# Changing a nanobody against ribosomal protein L17

The starting design is a nanobody modelled against the strands of 50S ribosomal protein L17, with all three of its binding loops, the CDRs, touching the target.

Target sequence: MRHRKNFYKLKRKRSHRKCLLSNLAYNLIKYKIIRTTLIKAKSLRQYLEPILTKSKINTINNIRLVLKYLKNKVIINYLFNKIGPIIKKRNGGYLRIIKTNNRIGDNSKMALIMFVDKIL

Starting nanobody: QVQLVESGGGVVQPGRSLRLSCAASGFDFIIIWMGWYRQAPGKQRELVASINIIDGSINYADSVKGRFTISRDNSKNTMYLQMNSLKPEDTAVYYCATRVFPEGEPRPEWHWGQGTQVTVSS

This is the structural model for those sequences.
Amino acid sequence: MRHRKNFYKLKRKRSHRKCLLSNLAYNLIKYKIIRTTLIKAKSLRQYLEPILTKSKINTINNIRLVLKYLKNKVIINYLFNKIGPIIKKRNGGYLRIIKTNNRIGDNSKMALIMFVDKIL
Amino acid sequence: QVQLVESGGGVVQPGRSLRLSCAASGFDFIIIWMGWYRQAPGKQRELVASINIIDGSINYADSVKGRFTISRDNSKNTMYLQMNSLKPEDTAVYYCATRVFPEGEPRPEWHWGQGTQVTVSS
Repeated sequence: MRHRKNFYKLKRKRSHRKCLLSNLAYNLIKYKIIRTTLIKAKSLRQYLEPILTKSKINTINNIRLVLKYLKNKVIINYLFNKIGPIIKKRNGGYLRIIKTNNRIGDNSKMALIMFVDKIL
Repeated sequence: QVQLVESGGGVVQPGRSLRLSCAASGFDFIIIWMGWYRQAPGKQRELVASINIIDGSINYADSVKGRFTISRDNSKNTMYLQMNSLKPEDTAVYYCATRVFPEGEPRPEWHWGQGTQVTVSS
């Protein structure tokens, strides 16, 4: 605990944020479109875009790197075998965000986040 | 929750037309995809026509292209299937299907109607 005032808080914040984003990424890859807050959608796009770039080239090294972020072998297999080939010609900009109605109850700004390319 | 109600089925002679309707009701849901499936006795359920609500693209099964037209009334959350030049092979139970985000749910769900019978016979 000698690494001072904010190291523990920063580590916990990054760990919780990474866990949240990993879960959002899993759902987006599985369902191809999800609804979340606008802030979370923007954060998810930043998190997932580099992972999608790696998914275009199916190598053991890329799979190992992506495993650190997604932590689910079934969804990673789907990502490399189905999504990667579809997005292969695209250089970034794999995901689109569309603003939707605010959530009832807390009035949060909501959005849909989805792949630009149609993944059937 | 979201409920789908189909209507417009019936018995008709070959070459005639029918118009199916599917009304989606409920609160605070977002529809992202709507379509019609059909299932003839002893066969698997097959996609007939669909609308992607996000980009507006429409798809038809090859067996109905040029004869069937799918459309939507955005103001009423209602989808229509205009079925022209009906053939005995079109005889089936027709199901409305949607992909929606229910209130408070981040993941999309499939919802199905009860089905409406279409019979084409002389």

Residues are numbered sequentially along each chain, without an antibody numbering scheme. The nanobody's CDR3 lies along the target strand from Ile33 to Arg35 and reaches Tyr31 on the adjoining helix. CDR1 meets the same strand and the target's loop residues Thr100 and Ile104, while CDR2 contacts its Met114 and Lys118.

Every structure and binding change here is a computed prediction, not a measurement. Each variant is compared with the working design, the best one so far.

## F101Y

Binder Phe101, in CDR3, nestles against target Ile33, Ile34, Arg35 and Leu112. What happens when it becomes tyrosine? The change is predicted to be severely damaging, and the nanobody can no longer be placed reliably. Tyrosine adds only a hydroxyl, so this largely nonpolar site may lack the room or the hydrogen-bond partner for it.

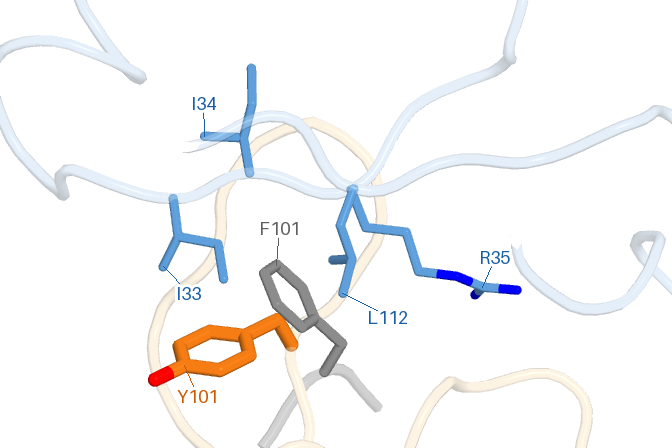
F101Y, with the old side chain in gray, the new one in orange, and target Ile33, Ile34, Arg35 and Leu112 in blue. Each close-up shows one of several predicted models, with close polar atoms joined by dashes; some don't hold up in repeat predictions, and the text doesn't count them.

## F101D

How does aspartate fare in place of Phe101, beside the target's positively charged Arg35? It comes out far behind in the prediction, with no dependable binding arrangement. Any charge attraction is probably outweighed by losing the ring and putting a carboxylate among hydrophobic side chains.

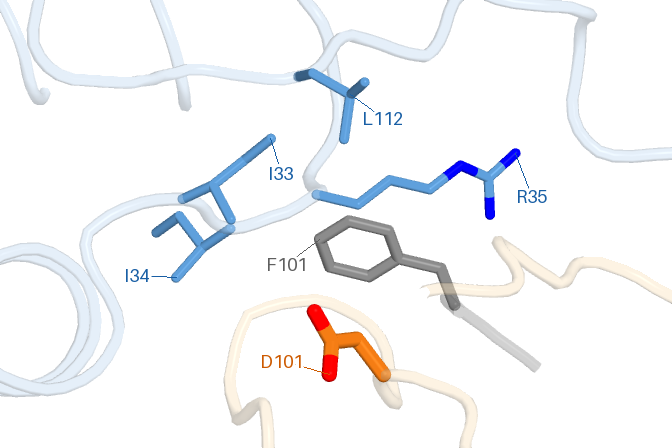
F101D beside target Ile33, Ile34, Arg35 and Leu112.

## P108V

Further along CDR3, Pro108 rests against target Tyr31. What does valine, of similar size, do there? The predicted effect is strongly negative, and the complex becomes uncertain. Proline restricts the backbone and sits well against aromatic rings, so valine may sacrifice both loop shape and fit.

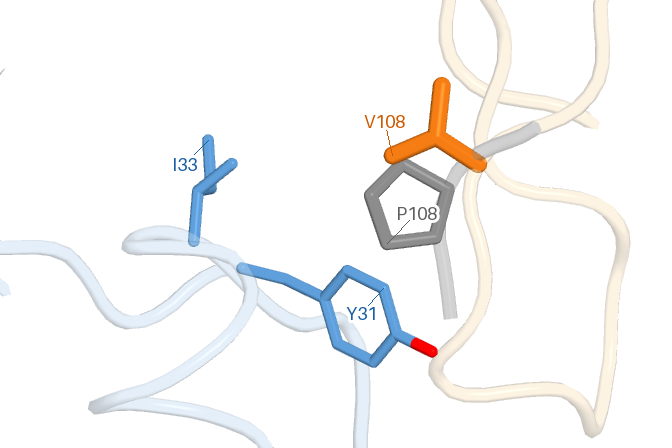
P108V next to target Tyr31 and Ile33.

## R99I+R107W

In CDR3, Arg99 hydrogen-bonds to the backbone of target Tyr31, and Arg107 leans on target Asn27 and Tyr31. What if they become isoleucine and tryptophan? The pair is predicted to be damaging and yields no trustworthy placement. This helix may prefer flexible, polar partners, though neither change can be blamed individually.

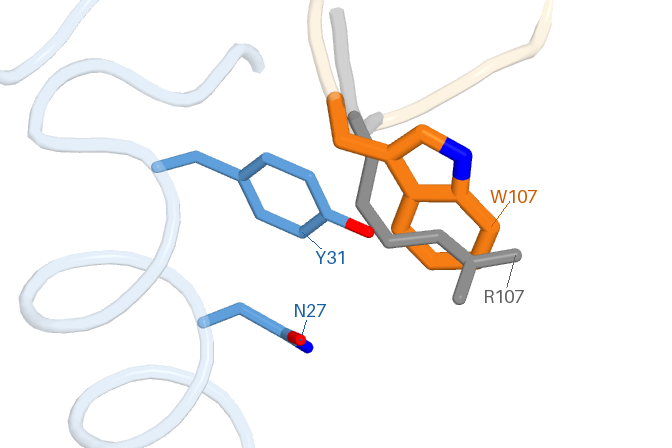
The R107W change near target Asn27 and Tyr31.

## F101D+R107F

What if aspartate replaces binder Phe101 at the target's hydrophobic patch while phenylalanine replaces binder Arg107 beside target Asn27 and Tyr31? The variant falls far behind in the prediction, its binding geometry unresolved. F101D alone carries a large penalty and could account for this, and the new ring at 107 does not rescue it.

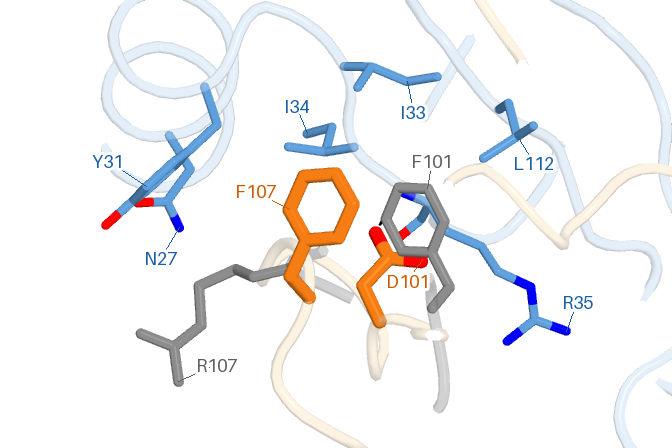
F101D+R107F with target Asn27, Tyr31, Ile33, Ile34, Arg35 and Leu112.

## F101T

Threonine is uncharged and carries a methyl group. How does it do in place of Phe101, against target Ile33 and Leu112? The predicted effect is heavily negative, and no clear docking emerges. A short, branched side chain probably cannot span the surface the ring covers.

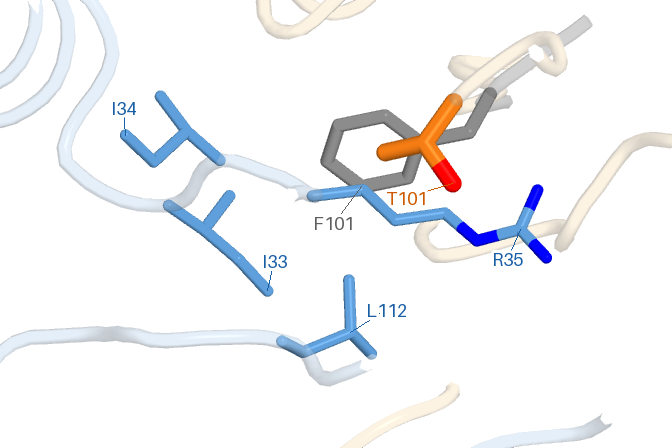
F101T facing target Ile33, Ile34, Arg35 and Leu112.

## E103R

Glu103 in CDR3 only grazes target Ile104. What does reversing its charge do? Arginine is predicted to be tolerated, leaving the design about level. It makes the same glancing contact, which suggests that this side chain matters little to the interface here. The working design keeps glutamate.

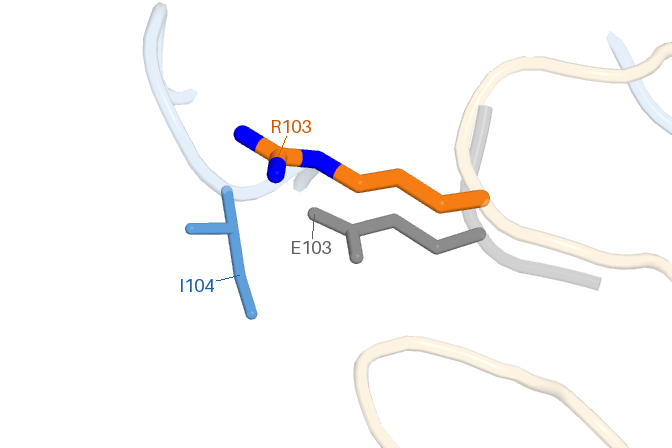
E103R near target Ile104.

## D28G

In CDR1, Asp28 lies against target Ile104. What happens when glycine removes its side chain? The change is predicted to be advantageous, and D28G enters the working design. Gly28 just brushes target Arg35 and Ile104, so new contacts do not explain the gain. Taking a charge away from a hydrophobic residue may help, as may a more flexible backbone.

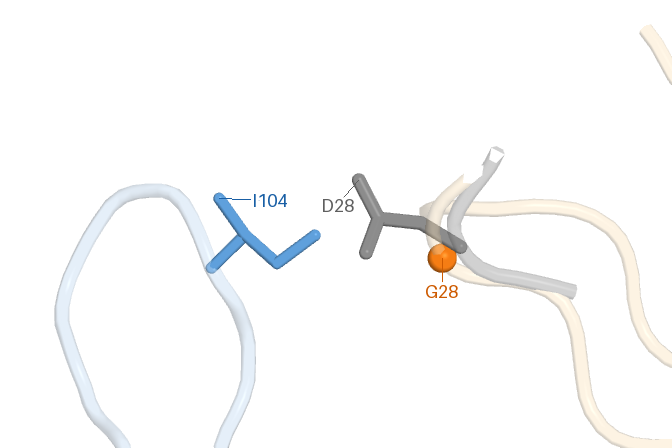
D28G beside target Ile104.

## P106E+P108M

Binder Pro106 shares a backbone hydrogen bond with target Arg35, and Pro108 contacts target Tyr31. How does CDR3 respond to glutamate and methionine in their places? The predicted effect is strongly negative, with no reliable picture of the complex. As with P108V, losing the proline at 108 may be costly, but this pair does not separate the two changes.

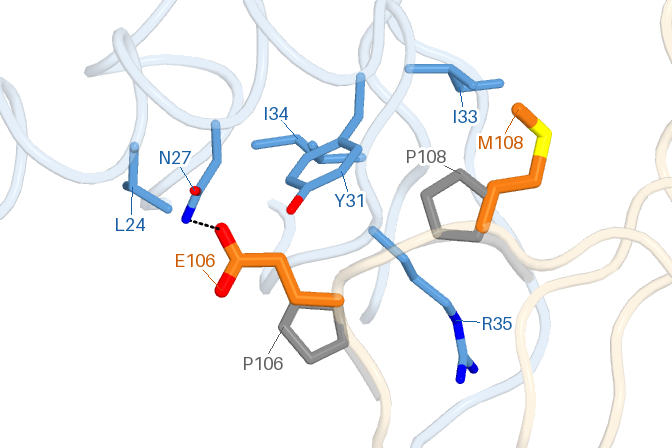
P106E+P108M with target residues including Tyr31, Ile33 and Arg35.

## I30W+N52E

Ile30 in CDR1 sits against target Arg35 and Thr100, while Asn52 in CDR2 scarcely reaches target Lys118. What do tryptophan and glutamate do at these positions? The variant comes out behind in the prediction, and its placement is uncertain. Tryptophan could be too bulky for the site, although the glutamate may also contribute.

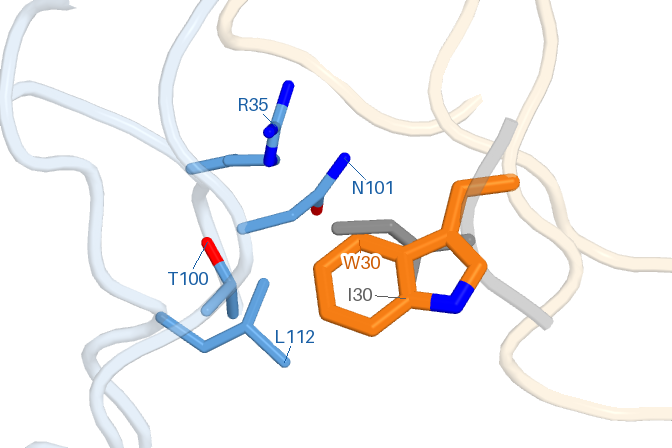
The I30W change among target Arg35, Thr100, Asn101 and Leu112.

## I30L

Leucine has the same atoms as isoleucine, branched differently. Does that matter where binder Ile30 meets target Arg35 and Thr100? The predicted effect is positive, and I30L joins D28G in the working design. Leu30 keeps those contacts and also reaches target Leu112. Moving the branch farther from the backbone seems to fill this hydrophobic site better.

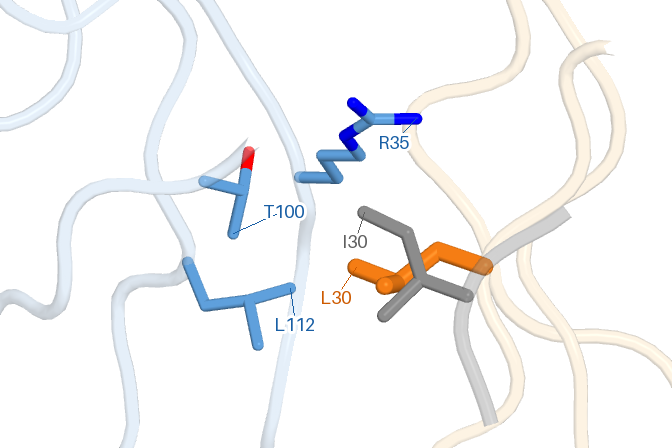
I30L against target Arg35, Thr100 and Leu112.

## F101N

With CDR1 altered, binder Phe101 still covers target Ile33 through Arg35 and Leu112. What does asparagine do in its place? It is predicted to be highly damaging, leaving no well-defined binding mode. A small polar amide is likely a poor match for this surface, even without aspartate's charge.

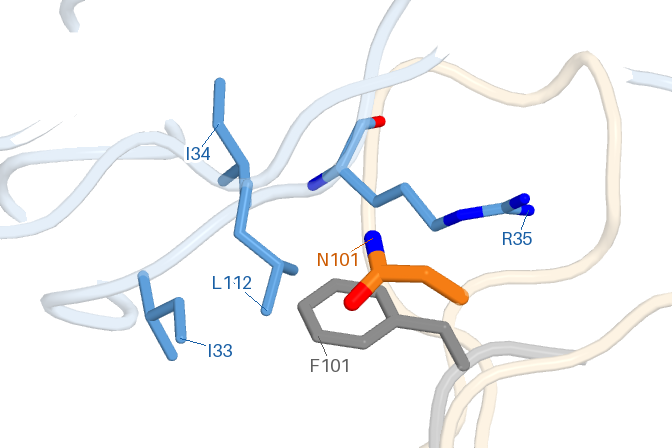
F101N beside target Ile33, Ile34, Arg35 and Leu112.

## F101L

Leucine preserves the hydrophobic character of Phe101. How does it fare against the same target residues? It also comes out far behind in the prediction, without a convincing fit to the target. Hydrophobicity alone appears insufficient, and the ring's reach and flat shape probably matter too.

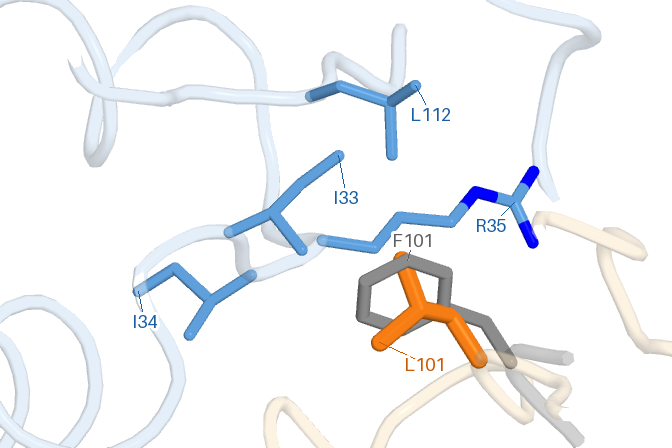
F101L against target Ile33, Ile34, Arg35 and Leu112.

## G104Y+P106G

In CDR3, Gly104 has no consistent target contact, while Pro106 bonds backbone to backbone with target Arg35. What happens with tyrosine at 104 and glycine at 106? The pair comes out ahead in the prediction, and both changes enter the working design.

Binder Tyr104 lies against target Arg35, Arg103 and Met110. It hydrogen-bonds to the backbone of target Ile104 and, through its own backbone, to Arg35. Gly106 retains the bond that proline made. Elsewhere, the backbones of binder Gly28 and Glu103 gain hydrogen bonds to Arg35, and binder Glu105 gains one to target Thr36, while binder Arg107 loses touch with target Asn27. Plausibly tyrosine covers unused surface while glycine lets the loop adjust, but neither change is tested alone.

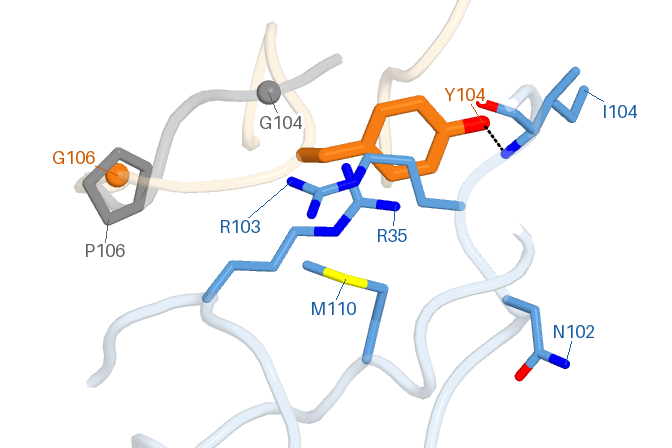
G104Y+P106G with target Arg35, Asn102, Arg103, Ile104 and Met110.

## G106D

Binder Gly106 holds target Arg35 through a main-chain hydrogen bond. What does adding an aspartate side chain do? The predicted effect is negative, so glycine stays.

Asp106 keeps the bond, and binder Arg99 and Arg107 regain their starting contacts with target Tyr31 and Asn27, respectively. However, binder Gly28 and Glu103 lose their hydrogen bonds to Arg35, and binder Phe27 loses contact with target Ile104. The side chain may shift the loops away from their closer fit around Arg35.

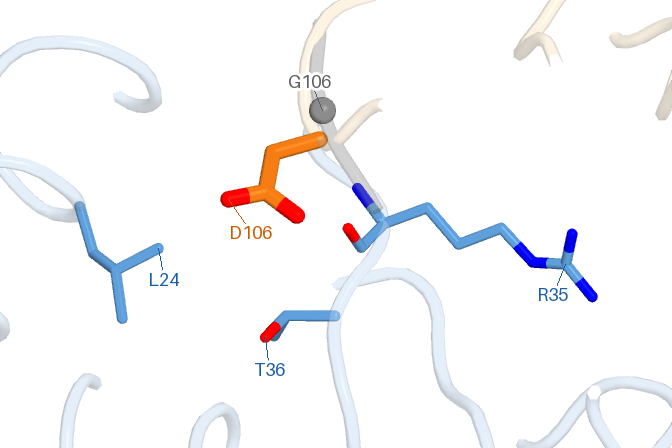
G106D near target Leu24, Arg35 and Thr36.

## F101S

In the reshaped CDR3, Phe101 still meets target Ile33 through Arg35 and Leu112. What if it becomes serine? The change is predicted to be severely damaging, and the nanobody's position becomes unclear. Serine likely leaves the hydrophobic patch uncovered, a loss that having tyrosine at 104 does not offset.

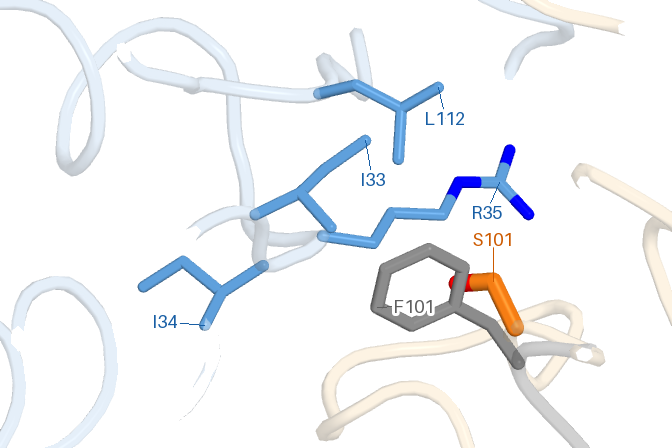
F101S facing target Ile33, Ile34, Arg35 and Leu112.

## L30E

Binder Leu30 touches target Arg35, Thr100 and Leu112. How does glutamate, opposite in charge to the arginine, compare? It comes out far behind in the prediction.

Glu30 forms a salt bridge with Arg35 and still meets Thr100, but no longer reaches Leu112. Binder Gly28 loses its hydrogen bond to Arg35, Tyr104 stops resting on that arginine, and Phe27 parts from target Ile104. The salt bridge appears to come at the expense of hydrophobic contact and the surrounding network.

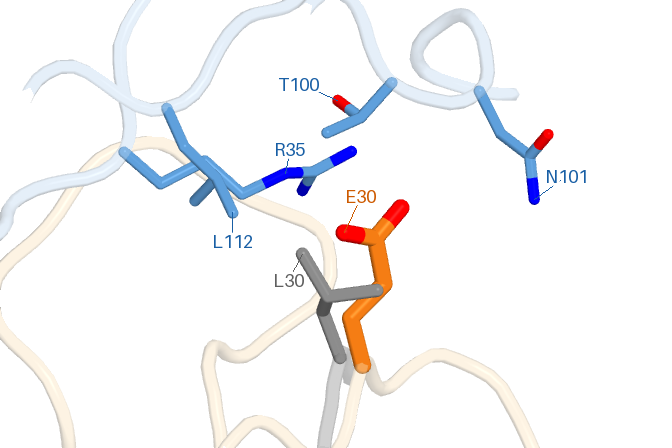
L30E among target Arg35, Thr100, Asn101 and Leu112.

## D28G+I30L+G104Y+P106G

The best design in the series carries these four changes. It comes out far ahead of the start in the prediction, with a confidently modelled interface.

Final nanobody: QVQLVESGGGVVQPGRSLRLSCAASGFGFLIIWMGWYRQAPGKQRELVASINIIDGSINYADSVKGRFTISRDNSKNTMYLQMNSLKPEDTAVYYCATRVFPEYEGRPEWHWGQGTQVTVSS

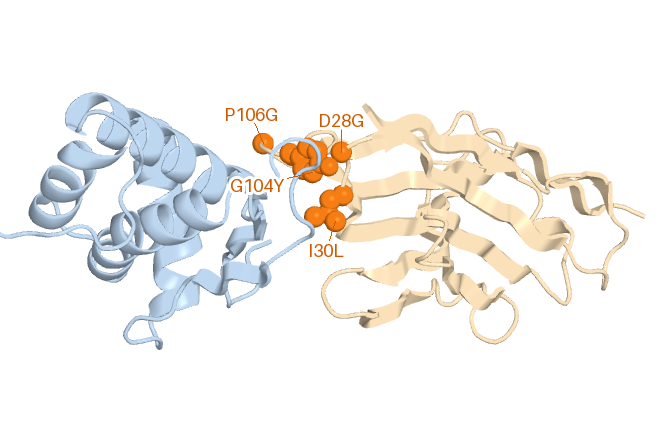
The whole final complex, with the target in pale blue, the binder in pale orange and the side chains that differ from the start as orange spheres.

## What L17 wants from a binder

The predictions favor a binder that covers the hydrophobic surface around target Ile33 and Leu112, and surrounds target Arg35 with uncharged side chains and backbone hydrogen bonds. At binder position 101 they favor phenylalanine, with every replacement tried, even tyrosine and leucine, falling far behind. Leucine is the best residue tried at 30, where it shares target Arg35 and Leu112 with that ring.

Around this core, they favor glycine at binder position 28, tyrosine at 104 together with glycine at 106, and proline at 108 against target Tyr31 and Ile33. In the final model, binder Arg107 also holds Tyr31, and binder Glu105 forms salt bridges with target Lys40 and Arg103. Binder Ile32 and Ile54 cover target Ile33 and Met114, though, like Glu105, they are never varied. Binder position 103 contributes through its backbone and accepts either charge in the starting design.

The predictions argue against replacing Phe101 or Pro108, against making binder positions 99 and 107 both hydrophobic, and against acidic side chains at 28, 30, 101 or 106. Near Arg35, a well-fitting shape is predicted to serve binding better than an opposite charge.